Engineer: The target is a YlbF family regulator from the PVC group: MNTASVDAVIMTKTLELCTTLVAQPGFSDIGGKIDTFMNDPSARALYDKVIEAQERLAAQQEQGQDISETDFAFFEAQRDNLMSNPVAFNFLEAQHAMHEIRENINKYVAKTFEIGRVPTEADFEGCGDSCESCGGH
The starting nanobody, numbered sequentially along its chain, is: QVQLVESGGGLVQAGGSLRLSCAASGIRLSFYSAAWYRQDPGKQRALVARIELLPGIDYDDSVKGRFTISRDNAKNTVHLQMNSLKPEDTAVYYCNARLRHRKKDYWGQGTQVTVSS

Computed backbone of the complex, before any changes:
């Protein structure tokens, strides 16, 4: 069998999924929030400062150093500034929304490969099964 | 040196509530992602709830609306409020702290939750 033919059918369905995604009322909001953030140097600088501060603190712990209270206070202040900036907050919210959509899609696709059939919500109930079952591989 | 210690587990009747706590030492949870996982005998650990460093809380679908994850930076703890408990919620619950950029996970020793009836 020609695997290119199977790929073409799957790609058609994938493009239909993408069409549905971009048609969702909230999807343009996600894109707009990301674009606004990318075009706001002040908001981007706040984000970069938080990431840099977090990495500095993590490196100190990995090296067995005591965490400077000054460095920690700086991290907390930058995190608060980032969270109070509307452009940055909207970006973080959009990132989380996008992550949730992606994870839900991945959960169903991964489960399909695992059980060999189309999953139902019952296939994800009872997180007492393995992590692989509950995590929607 | 890093320790995560879970507490608050126990035996409870269906419909009841428990509050799990995870106390961290050797790290400050305020700049980590924190989570609760569960493990049934013979199974791999499964995510129950995660609270991110920046805005974001994720729940497994089976616990949405019943469980609430929160953190207390002053006490360096993360909590899982478990309401409307079901026998299916019976498991060992583990605390996890993660720093995504460095692929570094810390795990607790676990606390047993048993829901009867």
């Amino acid at each position: 069998m020609n695997t290119a033919s199977v790929d073409a059918v799957i790609m058609t369905k994938t493009l239909e999924l993408c069409t549905t995604l971009v048609a969702q009322p909230g999807f343009s909001d996600i894109g707009g929030k990301i674009d606004t953030f990318m075009n706001d140097p002040s908001a981007r600088a706040l984000y970069d400062k938080v990431i840099e501060a977090q990495e500095r603190l993590a490196a100190q712990q990995e090296q067995g150093q005591d965490i400077s209270e000054t460095d920690f206070a700086f991290f907390e202040a930058q995190r608060d500034n980032l969270m109070s900036n509307p452009v940055a907050f909207n970006f973080l919210e959009a990132q989380h929304a996008m992550h949730e959509i992606r994870e839900n899609i991945n959960k169903y696709v991964a489960k399909t490969f695992e059980i060999g059939r189309v999953p139902t919500e019952a296939d994800f109930e009872g997180c007492g099964d393995s992590c692989e079952s509950c995590g929607g591989h | 040196q890093v320790q995560l210690v879970e507490s608050g587990g126990g035996l409870v009747q269906a419909g009841g509530s428990l509050r799990l706590s995870c106390a961290a030492s050797g790290i400050r949870l305020s700049f980590y992602s924190a989570a609760w996982y569960r493990q049934d005998p013979g199974k791999q650990r499964a995510l129950v709830a995660r609270i991110e460093l920046l805005p974001g809380i994720d729940y497994d679908d089976s616990v949405k609306g019943r469980f609430t994850i929160s953190r207390d930076n002053a006490k360096n703890t993360v909590h899982l409020q478990m309401n409307s408990l079901k026998p299916e919620d019976t498991a060992v619950y583990y605390c996890n702290a993660r720093l995504r950029h460095r692929k570094k996970d810390y795990w607790g020793q676990g606390t047993q939750v048993t829901v009867s009836s």

Analyst: All structures and outcomes here are computed predictions, not measurements.

Engineer: What does Leu53→Phe do in the binder's CDR2?

Analyst: Computed binding goes up, making this variant the reference. The starting design has no reliable placement, whereas Phe53 rests against target Gln54 and Phe75, with a backbone hydrogen bond to Arg79. A larger hydrophobic side chain may fill this patch better.

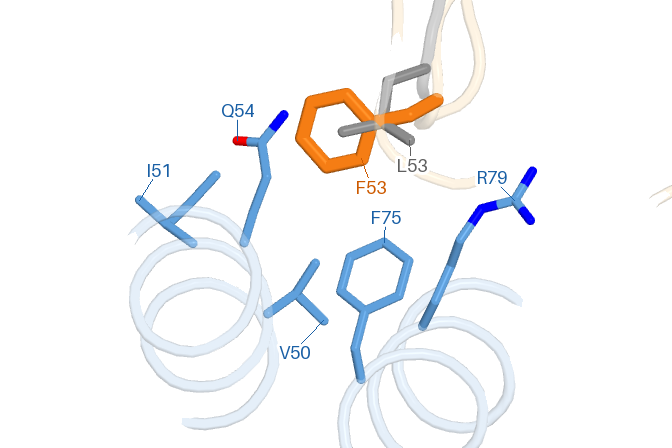
Leu53→Phe, with the old side chain gray, the new one orange, and target residues including Gln54, Phe75 and Arg79 blue. The close-ups each come from a single predicted structure, whose polar contacts are dashed; some don't hold up in repeat predictions, and the text doesn't count them.

Engineer: And Arg28→Lys in CDR1?

Analyst: Computed binding is about level, so Arg28 stays. Although the pose moves, either residue forms a salt bridge with target Glu69 and touches Phe72, suggesting that both long, positive side chains suit this spot.

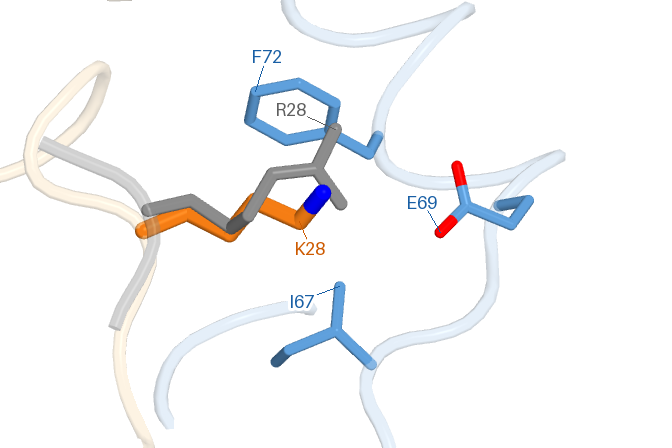
Arg28→Lys beside target Ile67, Glu69 and Phe72.

Engineer: What about its neighbor, Ile27→Phe?

Analyst: It is expected to leave affinity much the same, and the reference stands. The ring leans on target Gln61, which isoleucine only grazes. The binder shifts and its Arg102 gains a salt bridge to target Glu55, yet these added contacts bring no clear benefit.

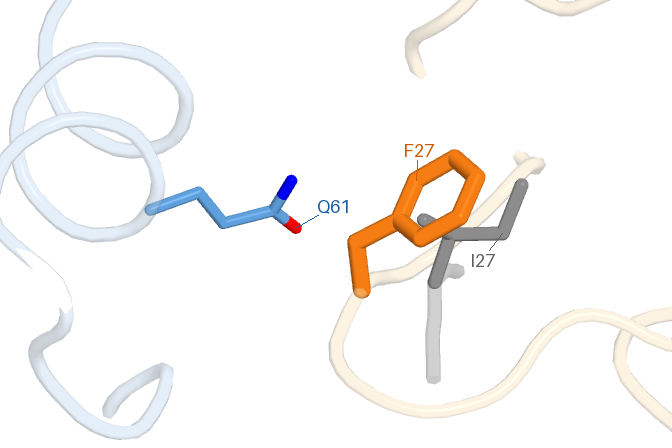
Ile27→Phe beside target Gln61.

Engineer: How does Ser30→Ala fare in CDR1?

Analyst: It is computed to be favorable and is carried forward. Ala30 keeps serine's contact with target Phe72 and adds a backbone hydrogen bond to Arg79, while the shifted pose brings binder Phe31 against target Ile67. A methyl group probably suits the aromatic neighbor better than a hydroxyl.

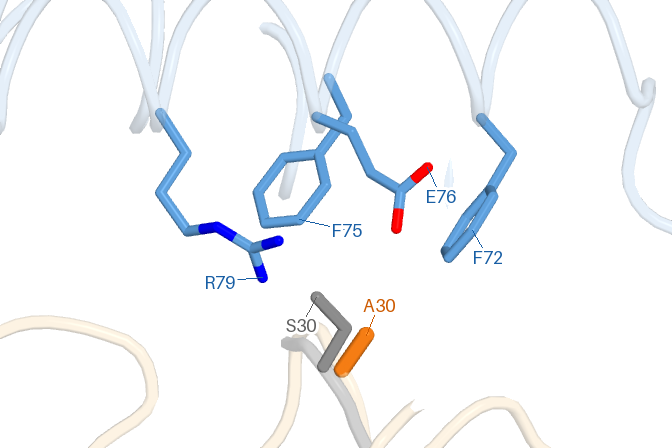
Ser30→Ala near target Phe72, Phe75 and Arg79.

Engineer: What happens with Phe53→Leu + Lys104→Asn?

Analyst: Computed binding goes down, so neither is kept. Leucine loses the contact Phe53 now makes with target Val50, and Asn104 in CDR3 loses lysine's faint touch on target Glu62. Binder Ala30 and Tyr32 also lose hydrogen bonds. Leucine's earlier showing makes it a suspect, but the effects are not separated.

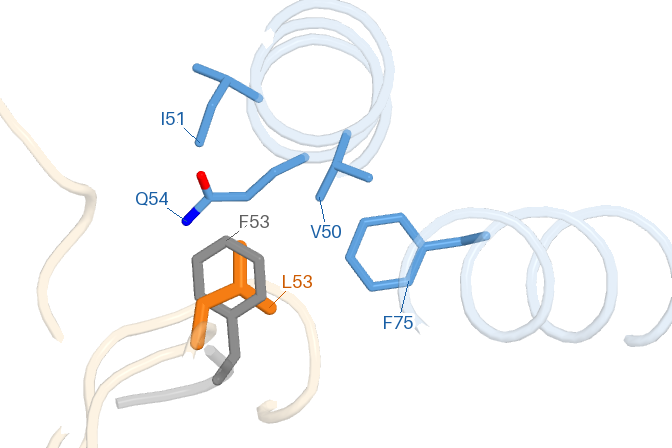
Phe53→Leu near target Val50, Gln54 and Phe75.

Engineer: And Phe31→Gly + Tyr32→Asn + Leu54→Asn + Pro55→Val?

Analyst: This set is expected to reduce affinity greatly and is dropped. The binder can no longer be placed with confidence. In the reference, Phe31 covers a target patch including Leu57, Phe72 and Phe75, and Tyr32 hydrogen-bonds to target Gln61. Binder Leu54 and Pro55 sit around target Leu92. Losing so much nonpolar surface plausibly hurts, though no single mutation can be blamed.

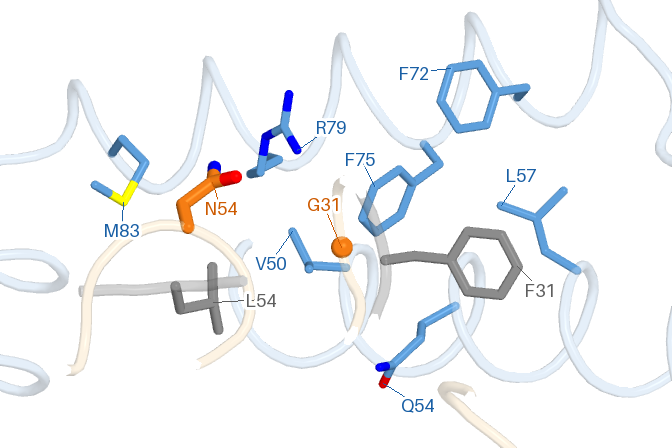
Phe31→Gly and Leu54→Asn, overlaid on the reference pose, near target Leu57, Phe72, Phe75 and Arg79.

Engineer: What does Phe53→Met give?

Analyst: The mutation is computed to be roughly neutral, and Phe53 remains. Methionine loses target Val50 but holds Gln54 and Phe75, so a long, flexible hydrophobic chain can apparently stand in for the ring.

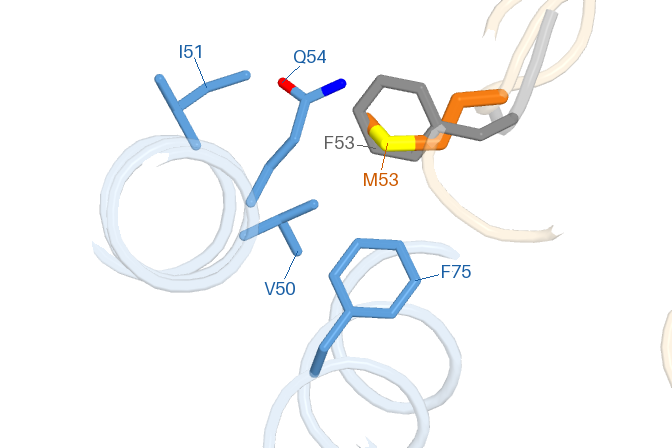
Phe53→Met beside target Val50, Gln54 and Phe75.

Engineer: How about Ala30→Ser + Phe53→Leu + Arg98→His + Leu99→Phe?

Analyst: Computed binding goes down sharply, with no dependable pose, and the reference holds. The set undoes both earlier gains. In CDR3, it also enlarges Leu99, which lies against target Gln54 and Ala58, and replaces Arg98, which has no consistent target contact. The reversions probably contribute, but their share is unknown.

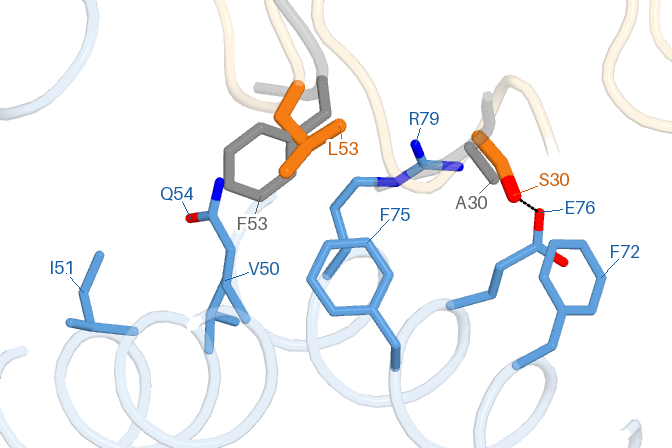
Phe53→Leu and Ala30→Ser near target Gln54, Phe72, Phe75 and Arg79.

Engineer: What comes of Leu54→Ile in CDR2?

Analyst: It is computed to be unfavorable, so leucine stays. Leucine touches target Arg79, Leu82 and Leu92; isoleucine keeps only Leu92 and picks up Met83. Binder Ala30 also loses its hydrogen bond. With size and hydrophobicity alike, branching nearer the backbone seems to fit less well.

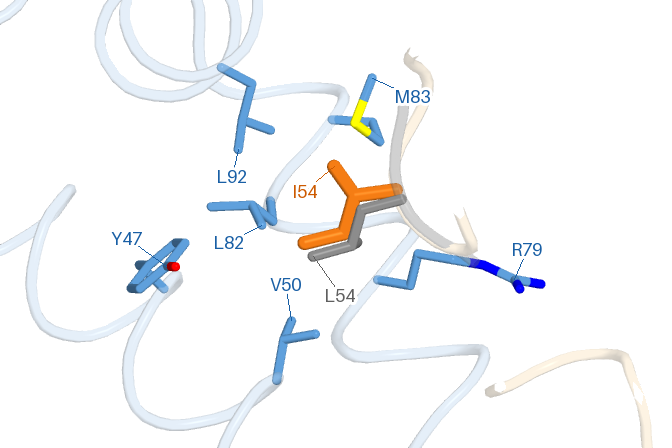
Leu54→Ile among target Arg79, Leu82, Met83 and Leu92.

Engineer: And Pro55→Val alone?

Analyst: It is expected to enhance affinity and joins the reference. Valine keeps proline's contacts with target Met83, Phe89 and Leu92 and adds Glu93, while binder Leu54 reaches target Val50. Better packing may outweigh the loss of binder Ala30's hydrogen bond. The earlier unfavorable set included this mutation, so a group's result can mislead about its members.

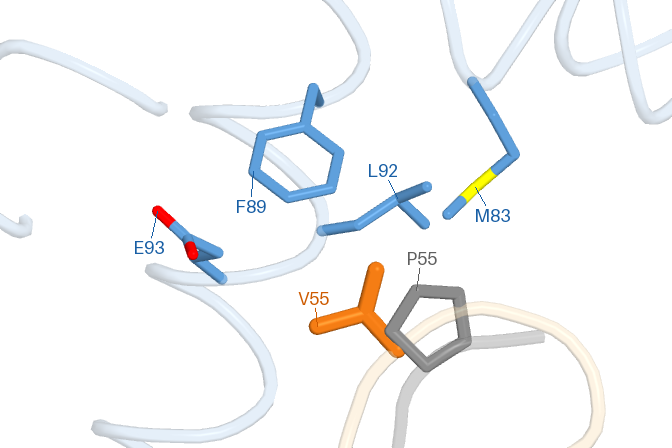
Pro55→Val against target Met83, Phe89, Leu92 and Glu93.

Engineer: What follows from Tyr32→Trp + Asp58→Ser?

Analyst: Computed binding goes up, and both are carried forward. Trp32 merely brushes target Gln61, giving up tyrosine's hydrogen bond. In CDR2, Asp58 hydrogen-bonds to target His96 but lies near the negative Glu100, whereas Ser58 hydrogen-bonds to that glutamate. Relief of charge repulsion is a plausible cause, though no variant isolates it.

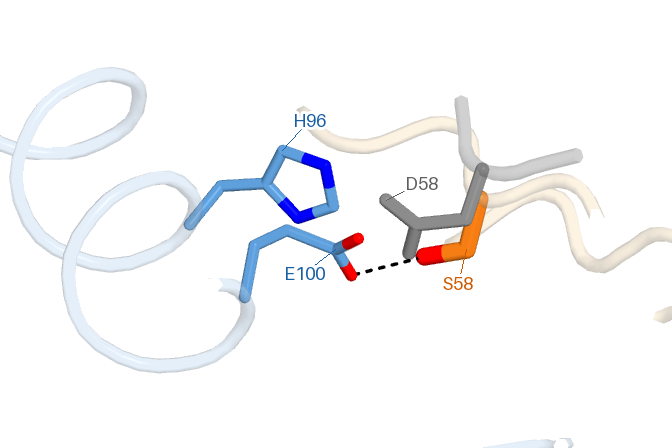
Asp58→Ser beside target His96 and Glu100.

Engineer: How does Arg28→Tyr + Val55→Thr compare?

Analyst: The pair is computed to be strongly unfavorable and is discarded, as is any clear picture of its pose. Tyrosine cannot replace arginine's salt bridge to target Glu69, and threonine brings a hydroxyl to the largely nonpolar target patch around Phe89. Either or both could be responsible.

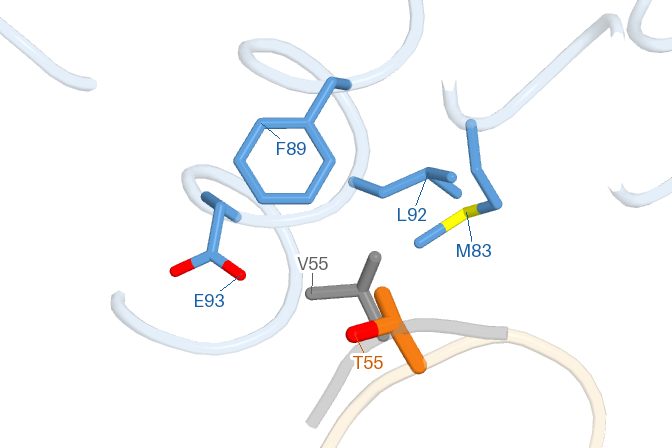
Val55→Thr near target Met83, Phe89, Leu92 and Glu93.

Engineer: What about Phe53→Lys?

Analyst: Computed binding goes down steeply, so Phe53 is retained. Lysine still meets target Gln54 but loses Phe75, and binder Phe31 loses its backbone hydrogen bond to target Gln54. Since the similarly long methionine is tolerated, charge at this hydrophobic patch is the likely problem.

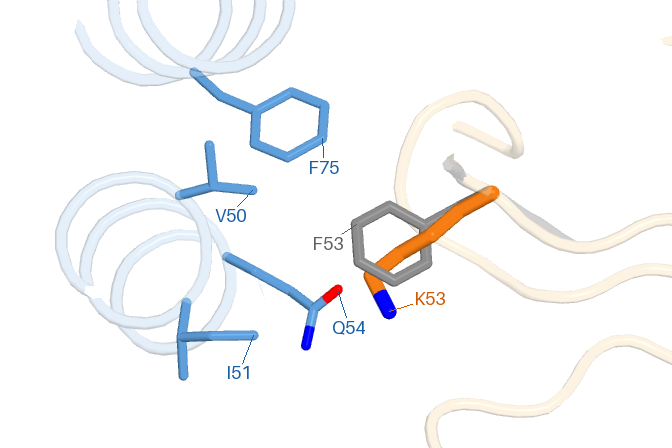
Phe53→Lys beside target Val50, Gln54 and Phe75.

Engineer: And Phe31→Leu + Trp32→Tyr + Arg102→Leu + Lys104→Leu?

Analyst: Together they are expected to enhance affinity, giving a new reference. Leu31 touches less than phenylalanine but keeps target Leu57, Phe75 and the backbone bond to Gln54. The restored Tyr32 makes only light contact. In CDR3, Leu102 trades salt bridges with target Glu55 and Glu62 for packing against Glu55 and Ala59, and Leu104 reaches target Glu62, where lysine has no stable contact. Nonpolar packing along this helix may help, but the credit belongs to the set.

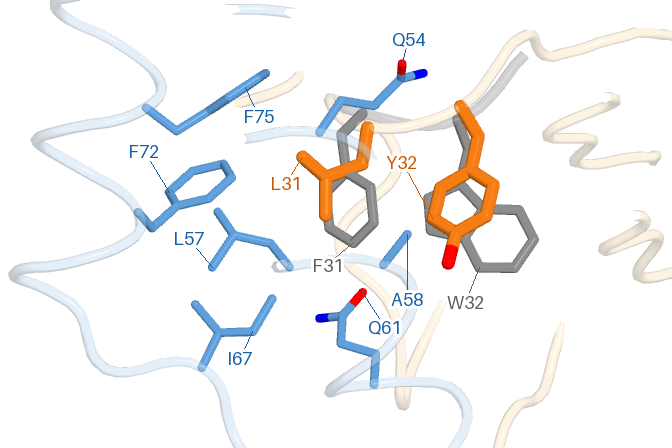
Phe31→Leu and Trp32→Tyr near target Gln54, Leu57, Gln61 and Phe75.

Engineer: What does Leu31→Phe + Phe53→Ile do?

Analyst: It is computed to be highly unfavorable, and the reference stays. The pose moves, Phe31 lacks leucine's backbone bond to target Gln54, and Ile53 only skims target Gln54, Phe75 and Arg79. Phe31 is accommodated in earlier references, which points tentatively to the short, branched isoleucine.

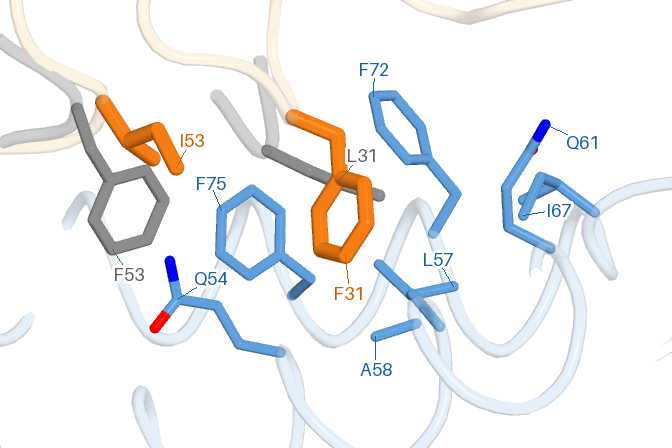
Leu31→Phe and Phe53→Ile near target Gln54, Leu57, Ala58 and Phe75.

Engineer: Which design is best overall?

Analyst: The variant carrying Ser30→Ala + Phe31→Leu + Leu53→Phe + Pro55→Val + Asp58→Ser + Arg102→Leu + Lys104→Leu has a confidently modelled interface and computed binding far above the start: QVQLVESGGGLVQAGGSLRLSCAASGIRLALYSAAWYRQDPGKQRALVARIEFLVGISYDDSVKGRFTISRDNAKNTVHLQMNSLKPEDTAVYYCNARLRHLKLDYWGQGTQVTVSS

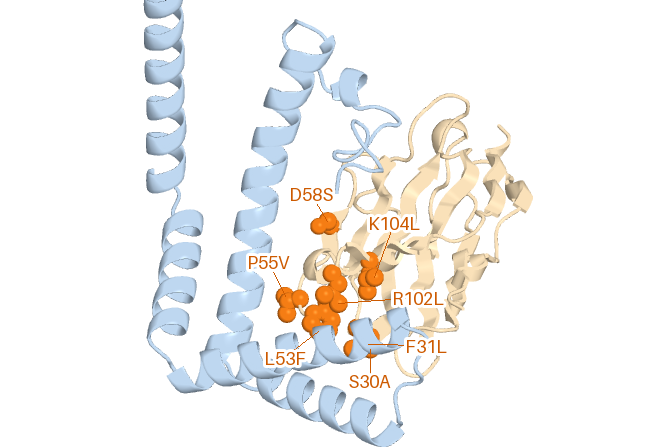
The final complex, with the target pale blue, the binder pale orange and side chains that differ from the start as orange spheres.

Engineer: What does this target want from a binder?

Analyst: The predictions favor a hydrophobic CDR2: phenylalanine or methionine at 53 against target Gln54 and Phe75, leucine at 54 against target Leu82 and Leu92, and valine at 55 against target Met83 and Phe89. In CDR1, they favor alanine at 30 beside target Phe72, and accept arginine or lysine at 28 facing target Glu69 and leucine or phenylalanine at 31. Binder Ser58, Leu102 and Leu104 have support only in combinations.

They disfavor lysine or leucine at 53 and isoleucine at 54. Less certainly, they argue against stripping nonpolar surface from binder positions 31, 54 and 55, removing the positive charge at 28, or placing an acid near target Glu100.